# An antibody Fv against the YdaS antitoxin

The target is YdaS, the antitoxin of the YdaST toxin-antitoxin system of Gammaproteobacteria.

Target sequence: MNSMKELISCLDGGVPTAANVCRVSVRAVYKWIEKNRLPRTEYTNETTYAKELEAASNGSVRASDFLQQTKHKQSA

Starting heavy and light chains, each numbered sequentially: VH: EVQLVESGGGLVQPGRSLRLSCTTSGFTSNFPAASWFRQAPGKGLEWVGFILTSPFRVTAEYAAFVKGRFTISRDDSRSIAYLQMTSLKPEDTAVYYCSRSKPGIGGFAYWGQGTLVTVSS VL: DILMTQTPLSLSVTPGQPASISCKSSQSLQFLPNYLLLYWYLQKPGQSPQLLIYEGSNRFSGVPERFSGSGSGTDFTLKIRRVEAEDVGVYYCMQNWQFPLTFGQGTKVEIK

Here is the predicted structure of the unmutated complex.
Amino acid sequence: MNSMKELISCLDGGVPTAANVCRVSVRAVYKWIEKNRLPRTEYTNETTYAKELEAASNGSVRASDFLQQTKHKQSA
Amino acid sequence: EVQLVESGGGLVQPGRSLRLSCTTSGFTSNFPAASWFRQAPGKGLEWVGFILTSPFRVTAEYAAFVKGRFTISRDDSRSIAYLQMTSLKPEDTAVYYCSRSKPGIGGFAYWGQGTLVTVSS
Amino acid sequence: DILMTQTPLSLSVTPGQPASISCKSSQSLQFLPNYLLLYWYLQKPGQSPQLLIYEGSNRFSGVPERFSGSGSGTDFTLKIRRVEAEDVGVYYCMQNWQFPLTFGQGTKVEIK
Repeated sequence: MNSMKELISCLDGGVPTAANVCRVSVRAVYKWIEKNRLPRTEYTNETTYAKELEAASNGSVRASDFLQQTKHKQSA
Repeated sequence: EVQLVESGGGLVQPGRSLRLSCTTSGFTSNFPAASWFRQAPGKGLEWVGFILTSPFRVTAEYAAFVKGRFTISRDDSRSIAYLQMTSLKPEDTAVYYCSRSKPGIGGFAYWGQGTLVTVSS
Repeated sequence: DILMTQTPLSLSVTPGQPASISCKSSQSLQFLPNYLLLYWYLQKPGQSPQLLIYEGSNRFSGVPERFSGSGSGTDFTLKIRRVEAEDVGVYYCMQNWQFPLTFGQGTKVEIK
């Protein structure tokens, strides 16, 4: 169970806490949840959100968990 | 078992200061965040603020009624959070709670018993 | 700030009868169909708040099945199917969409 929603929920206070920790808007964090991934800048090493979130969880979730790619939706 | 215990409440005169403590136990790792709530007698619940301390930065948010009078801090080594209150007013009279959310649900599931602060004029 | 408005503010119920509490937010708390940043708490007389419902409709551990939460967008409801004496207290809705976290005014539930 490694969805972005679940990972963010492991922070004390959830989405508002994540937004504050990363110095982004709550809208940005909700977009991460919707897309089930961090923004492109994280994957180009322009931002350090995954490490910031790991630290905010005191290591209870790992930066690699936030960077883990999700499987694409399958046709039914 | 997760426990939160507030302490430091009491009777104080307007304009004075008081420091509340929140001691936590039963968590598997050090506790980087602290959230405070309050409830005036016969009134509803209010969020006071939160702090989170990490190697990257200290982040904090406060309710508007605080107006710089309250500061939340943590002793990272002891799993203790503090609520430093200054310039206390009669309207600050309340039971003060610390609380934590439960991982995975995003809601505040763990609450202490509260500590009463009475500011009498 | 997100304003949370509860109705009614007080409710007197005959034991075994249903109770319904409404909560309305000043902006949508629903991001995805299954992601609703609304929480319900019960504060029994002389006790600390206890979490009842998280994310709009999920019962927290140990909460009896007679409690249910529903709603979407800006309108939310907590229902107690058959009120028992132990259900007396003040019920609060809370939003965790953004800081500052805000609560409804509370609904006091009493037994007739």

All structures and binding outcomes here are computed predictions, not measurements.

## Heavy CDR-H1 and the central contacts

Round 1 puts phenylalanine in place of heavy Asn30, whose backbone hydrogen-bonds to target Asn58. Probably, the mutation leaves the binder holding the target about as tightly as its parent, the starting design, which stays. Phe30 rests against Asn58 without the hydrogen bond, so one contact may simply replace another.

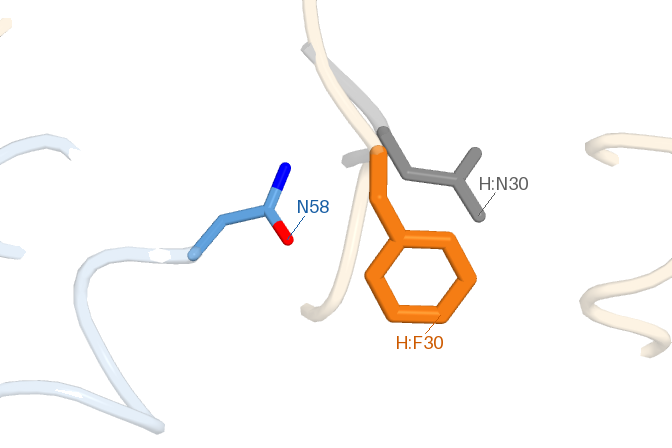
Phenylalanine in place of heavy Asn30 beside target Asn58, with the old side chain gray, the new one orange and the target blue. In every panel, a dashed line is a polar contact in that particular model; the discussion ignores those that don't recur across predictions.

Round 2 tries glycine in place of heavy Phe50 and aspartate in place of light Asn96. Phe50 lies against target Asn20, while Asn96 hydrogen-bonds to the backbone of target Gly13 and touches Pro16. The pair appears highly detrimental to predicted binding, and no reliable pose emerges. Losing the ring or adding the charge could each be responsible.

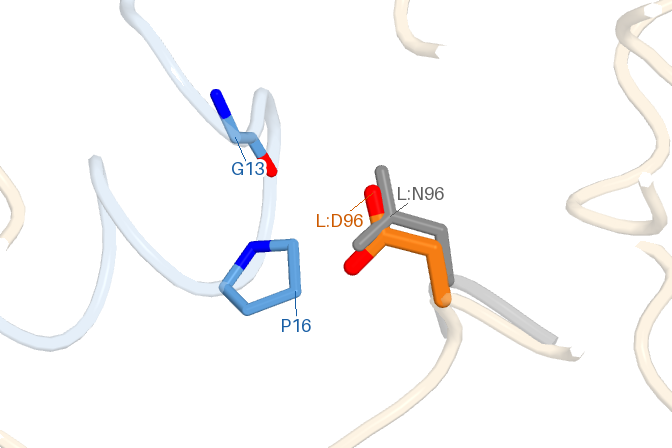
Aspartate in place of light Asn96, overlaid on the parent's pose, with target Gly13 and Pro16.

Round 3 enlarges the same two residues, with tyrosine in place of heavy Phe50 and tryptophan in place of light Asn96. For predicted binding, the combination is very damaging. The complex has no dependable model, though the bulky indole plausibly crowds the target loop around Gly13. The tyrosine's share is unknown.

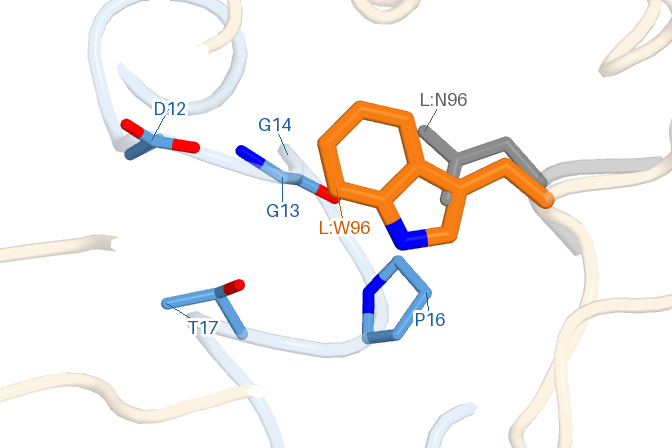
Tryptophan in place of light Asn96, overlaid on the parent's pose, near target Asp12, Gly13 and Pro16.

Round 4 combines glutamate in place of heavy Arg100, which forms a salt bridge with target Asp12, and isoleucine in place of light Phe99, which meets target Pro16. The binder probably holds the target far less tightly, and its placement becomes uncertain. Glutamate would turn attraction to Asp12 into repulsion, although losing the ring against the proline may also matter.

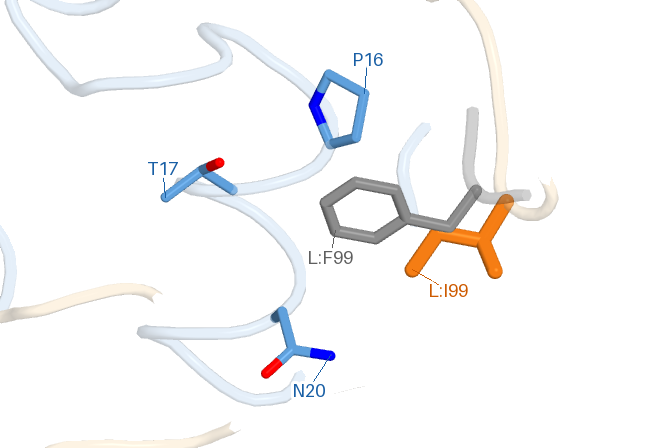
Isoleucine in place of light Phe99, overlaid on the parent's pose, with target Pro16, Thr17 and Asn20.

Round 5 makes a single mutation, serine in place of heavy Phe50, the ring beside target Asn20. It appears severely detrimental to predicted binding, with no trustworthy pose. A small polar side chain likely leaves a gap against the target helix, and Phe50 may also support the neighboring binder loops.

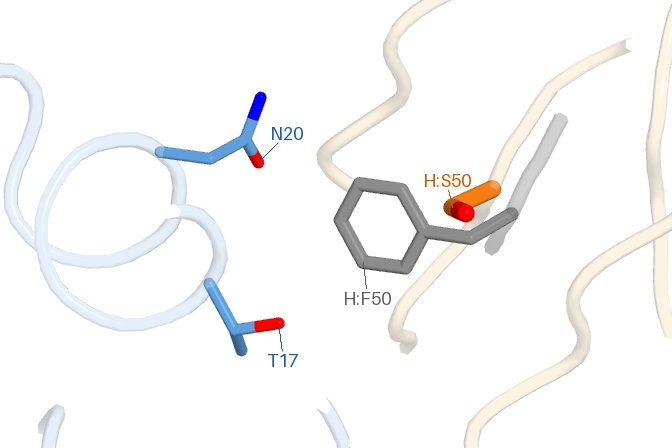
Serine in place of heavy Phe50, with target Thr17 and Asn20.

## The heavy-chain flank and light CDR-L1

Round 6 puts tyrosine in place of heavy Ser29 and lysine in place of heavy Phe31. Both original residues graze target Asn58, and Phe31 also brushes target Asp12. For binding, the pair is predicted to be strongly detrimental, and no convincing complex forms. Such faint contacts do not explain the loss, but a charge at position 31 might disturb the loop's own packing.

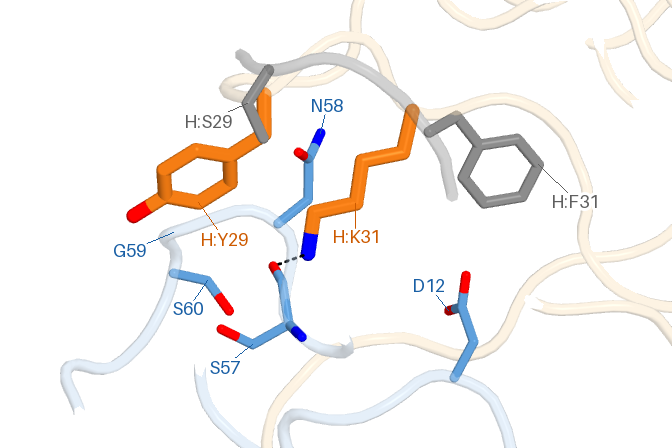
Tyrosine in place of heavy Ser29 and lysine in place of heavy Phe31, near target Asp12, Asn58 and Ser60.

Round 7 tries arginine in place of heavy Ser54, which sits against target Ala55, and serine in place of light Tyr35, which covers target Lys5, Tyr30 and Ile33. Probably, the binder grips much less tightly, and its pose is unresolved. Arginine may be too large for its spot, while serine would give up a broad contact. The two effects cannot be separated.

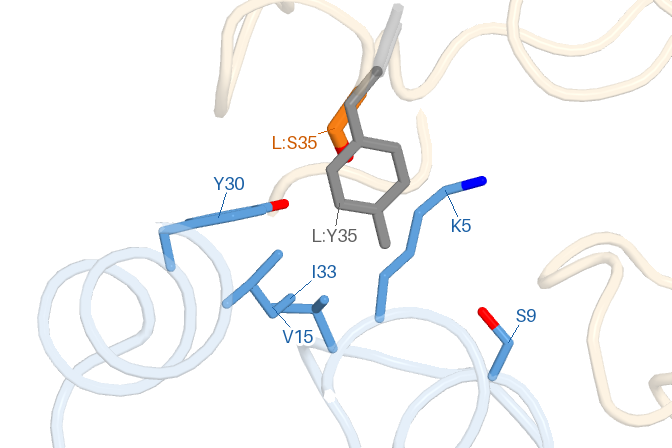
Serine in place of light Tyr35, overlaid on the parent's pose, with target Lys5, Tyr30 and Ile33.

Round 8 puts phenylalanine in place of heavy Ser29 and valine in place of heavy Phe31, the residues skimming target Asn58. The pair appears beneficial to predicted binding, and this design becomes the parent. Phe29 reaches target Ser60, Val31 lightly touches target Asp12, Ala56 and Asn58, and heavy Pro32 gains contact with target Ala56. The loop seems to settle better against the helix end, though neither mutation can be credited alone. Since tyrosine and phenylalanine are so alike, lysine becomes the likelier culprit in round 6.

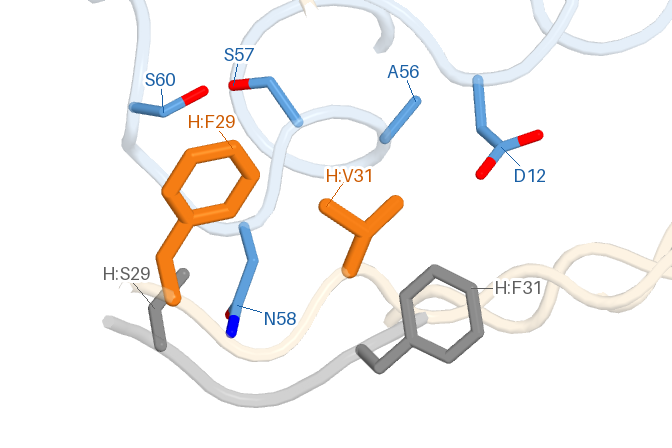
Phenylalanine in place of heavy Ser29 and valine in place of heavy Phe31, near target Ala56, Asn58 and Ser60.

Round 9 brings glutamate in place of heavy Phe50, which now rests on target Thr17, and asparagine in place of heavy Phe56, which lies along target Lys51, Glu52 and Ala55. For modelled binding, the pair is highly detrimental, leaving no credible pose. Polar groups probably cannot replace the rings' packing, but the earlier sensitivity of position 50 leaves the importance of Phe56 open.

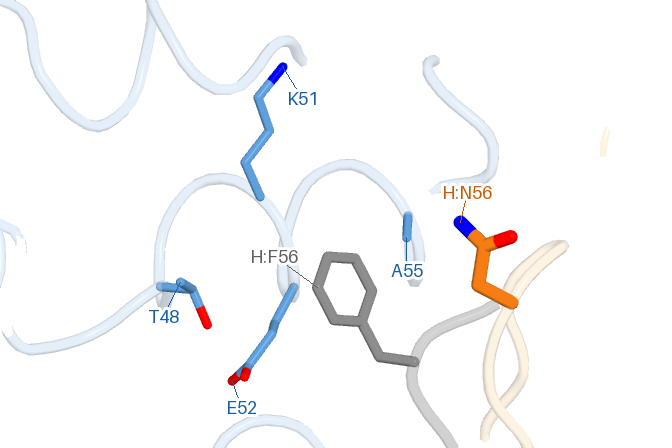
Asparagine in place of heavy Phe56, overlaid on the parent's pose, with target Lys51, Glu52 and Ala55.

Round 10 puts methionine in place of light Leu37, which touches target Tyr30. The binder is predicted to hold the target more tightly, and the mutation is carried forward in the new parent. Met37 keeps the Tyr30 contact and also reaches target Val15. Its longer, flexible side chain likely fills this hydrophobic patch better than branched leucine.

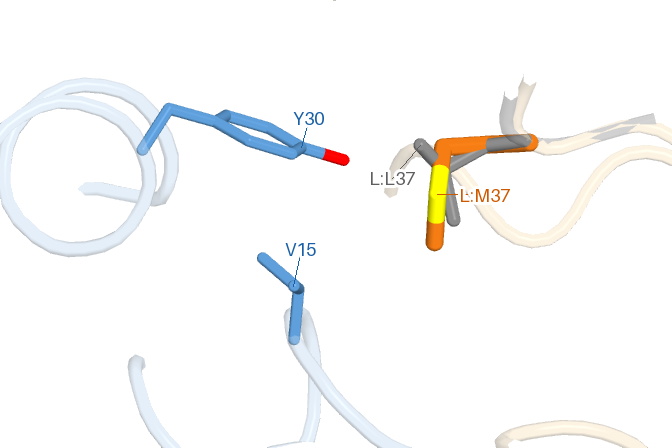
Methionine in place of light Leu37, with target Val15 and Tyr30.

## The light chain around target Tyr30 and Gly13

Round 11 pairs serine in place of heavy Asn30, backbone-bonded to target Asn58, with tyrosine in place of light Trp97, which lies against target Tyr30 and hydrogen-bonds to it through the backbone. The pair appears inconsequential for predicted binding, so the parent stays. Both new residues preserve these contacts, presumably because backbone bonds tolerate side-chain changes and tyrosine still supplies a ring. Nearby, light Phe31 trades target Glu34 for Arg27, light Leu32 picks up target Ile33, and light Tyr35 reaches target Val15.

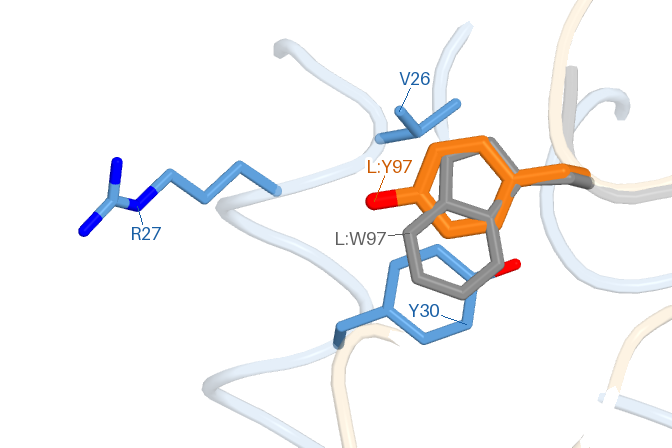
Tyrosine in place of light Trp97, with target Val26, Arg27 and Tyr30.

Round 12 tries leucine in place of light Phe31, which contacts target Tyr30 and Glu34, and isoleucine in place of light Trp97, also on Tyr30. For binding, the computed effect is very unfavorable, and the binder cannot be placed reliably. Branched aliphatic side chains may pack poorly around Tyr30, though either mutation could dominate.

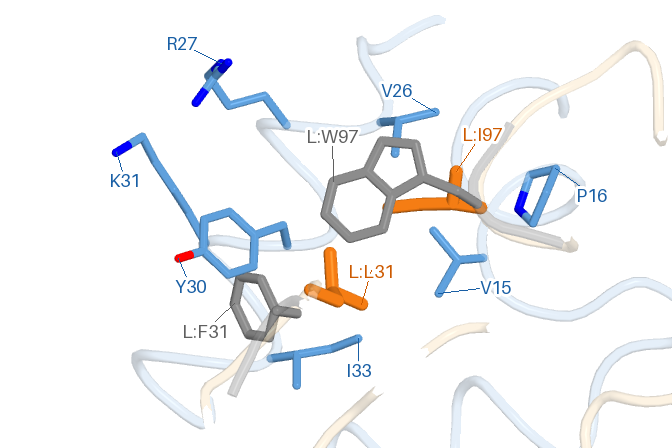
Leucine in place of light Phe31 and isoleucine in place of light Trp97, around target Val26, Arg27 and Tyr30.

Round 13 tests aspartate in place of light Asn96 alone, at the contact with target Gly13 and Pro16. Probably, it leaves the binder far more weakly bound, with no dependable pose. Aspartate matches asparagine in size but cannot donate a hydrogen bond to a backbone carbonyl, and it brings negative charge near target Asp12. This mutation could by itself account for round 2.

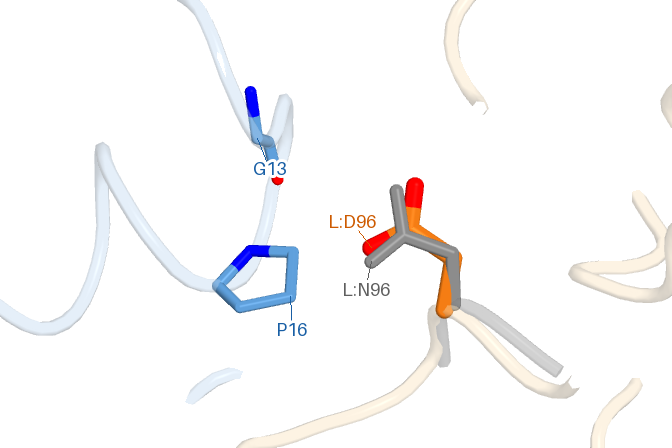
Aspartate in place of light Asn96, with target Gly13 and Pro16.

## Heavy CDR-H2, CDR-H3 and the light-chain aromatics

Round 14 puts histidine in place of heavy Arg57. The arginine hydrogen-bonds to the backbone of target Val21, forms a salt bridge with target Glu52 and presses against the like-charged target Arg23. The mutation appears neutral for predicted binding and is not kept. His57 retains the Val21 bond and Arg23 packing, and relief from repulsion may offset the lost salt bridge.

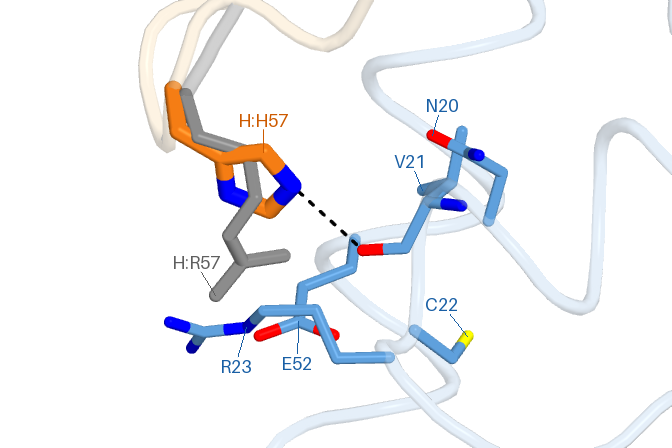
Histidine in place of heavy Arg57, with target Val21, Arg23 and Glu52.

Round 15 puts glutamate in place of heavy Ser101, which hydrogen-bonds to target Asp12 through both backbone and side chain, and to the backbone of target Gly13. For predicted binding, the mutation is severely detrimental, and no credible pose remains. A longer, acidic side chain would likely crowd this loop and repel Asp12.

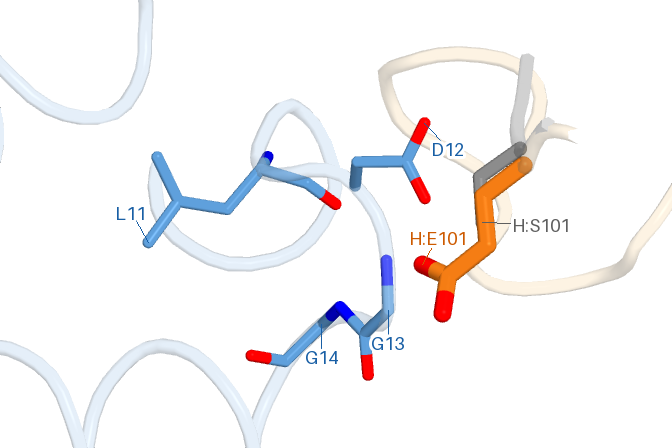
Glutamate in place of heavy Ser101, overlaid on the parent's pose, with target Asp12 and Gly13.

Round 16 combines serine in place of heavy Asn30, the backbone partner of target Asn58, with tyrosine in place of heavy Phe108, which only brushes target Asp12 and Gly13. Probably, the binder holds on about as tightly as before, and the parent stands. Ser30 keeps the backbone bond, and Tyr108 sits more closely against Gly13, a contact seemingly too small to matter.

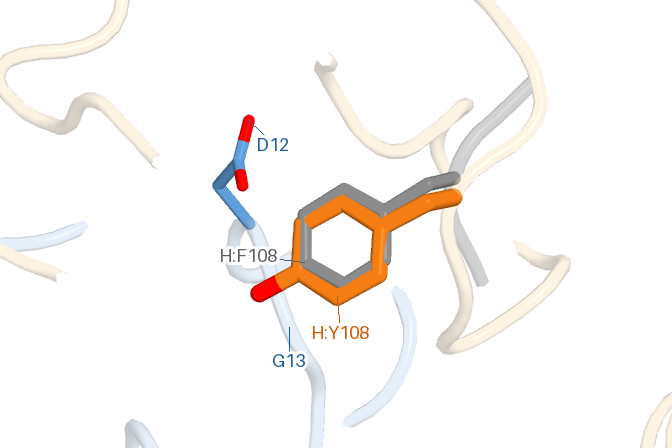
Tyrosine in place of heavy Phe108, with target Asp12 and Gly13.

Round 17 puts methionine in place of light Phe31 and phenylalanine in place of light Trp97, both on target Tyr30, with Phe31 also on target Glu34. The pair appears to make little difference to predicted binding and is not adopted. Met31 touches target Arg27 and Tyr30, while Phe97 keeps the packing and backbone bond to Tyr30. Light Leu32 gains target Tyr30 and Ile33, and light Tyr35 gains target Val15. Together with rounds 11 and 12, this suggests that a ring matters more at position 97 than at 31.

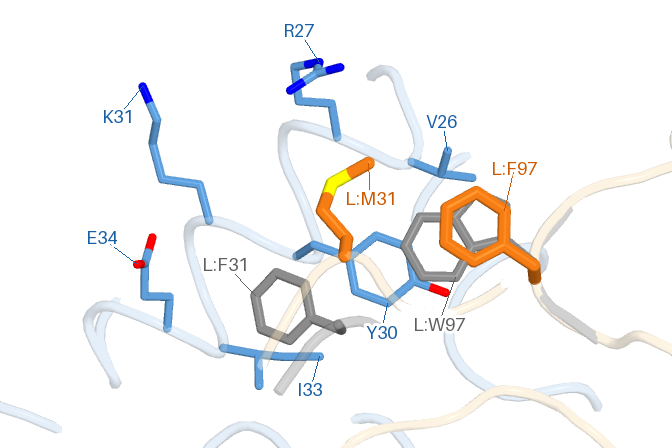
Methionine in place of light Phe31 and phenylalanine in place of light Trp97, near target Arg27, Tyr30 and Glu34.

## The whole interface

The best design comes from round 10 and carries heavy Phe29, heavy Val31 and light Met37. It has a confidently modelled interface and is predicted to bind far better than the starting design.

Final heavy and light chains: VH: EVQLVESGGGLVQPGRSLRLSCTTSGFTFNVPAASWFRQAPGKGLEWVGFILTSPFRVTAEYAAFVKGRFTISRDDSRSIAYLQMTSLKPEDTAVYYCSRSKPGIGGFAYWGQGTLVTVSS VL: DILMTQTPLSLSVTPGQPASISCKSSQSLQFLPNYLMLYWYLQKPGQSPQLLIYEGSNRFSGVPERFSGSGSGTDFTLKIRRVEAEDVGVYYCMQNWQFPLTFGQGTKVEIK

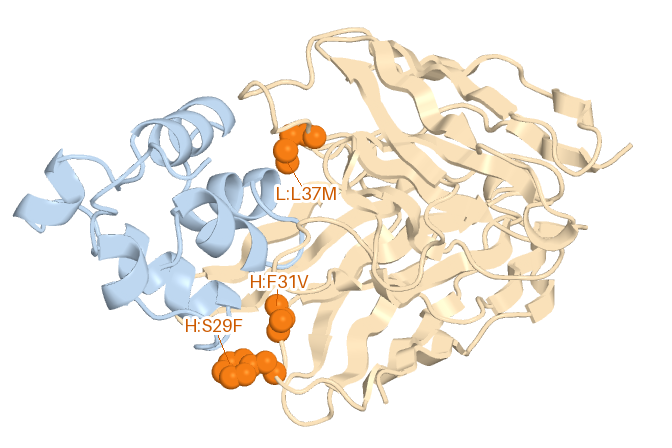
The final complex, with the target pale blue, the binder pale orange and the side chains that differ from the start as orange spheres.

At target Asp12 and Gly13, the predictions favor compact hydrogen-bonding residues, heavy Ser101 and light Asn96, alongside the positive charge of heavy Arg100. Against target Thr17 and Asn20, they favor keeping heavy Phe50.

Around target Val15 and Tyr30, they favor hydrophobic packing, with methionine at light 37 and an aromatic ring at light 97. At target Ala56 to Ser60, they favor heavy Phe29 and Val31 as a pair. Heavy 30, 57 and 108 and light 31 tolerate some substitutions without predicted gain. Heavy Ser54 and Phe56 and light Tyr35 and Phe99 are prudently kept, although none is tested alone.

Above all, the predictions argue against acidic side chains near target Asp12 and against shrinking heavy Phe50.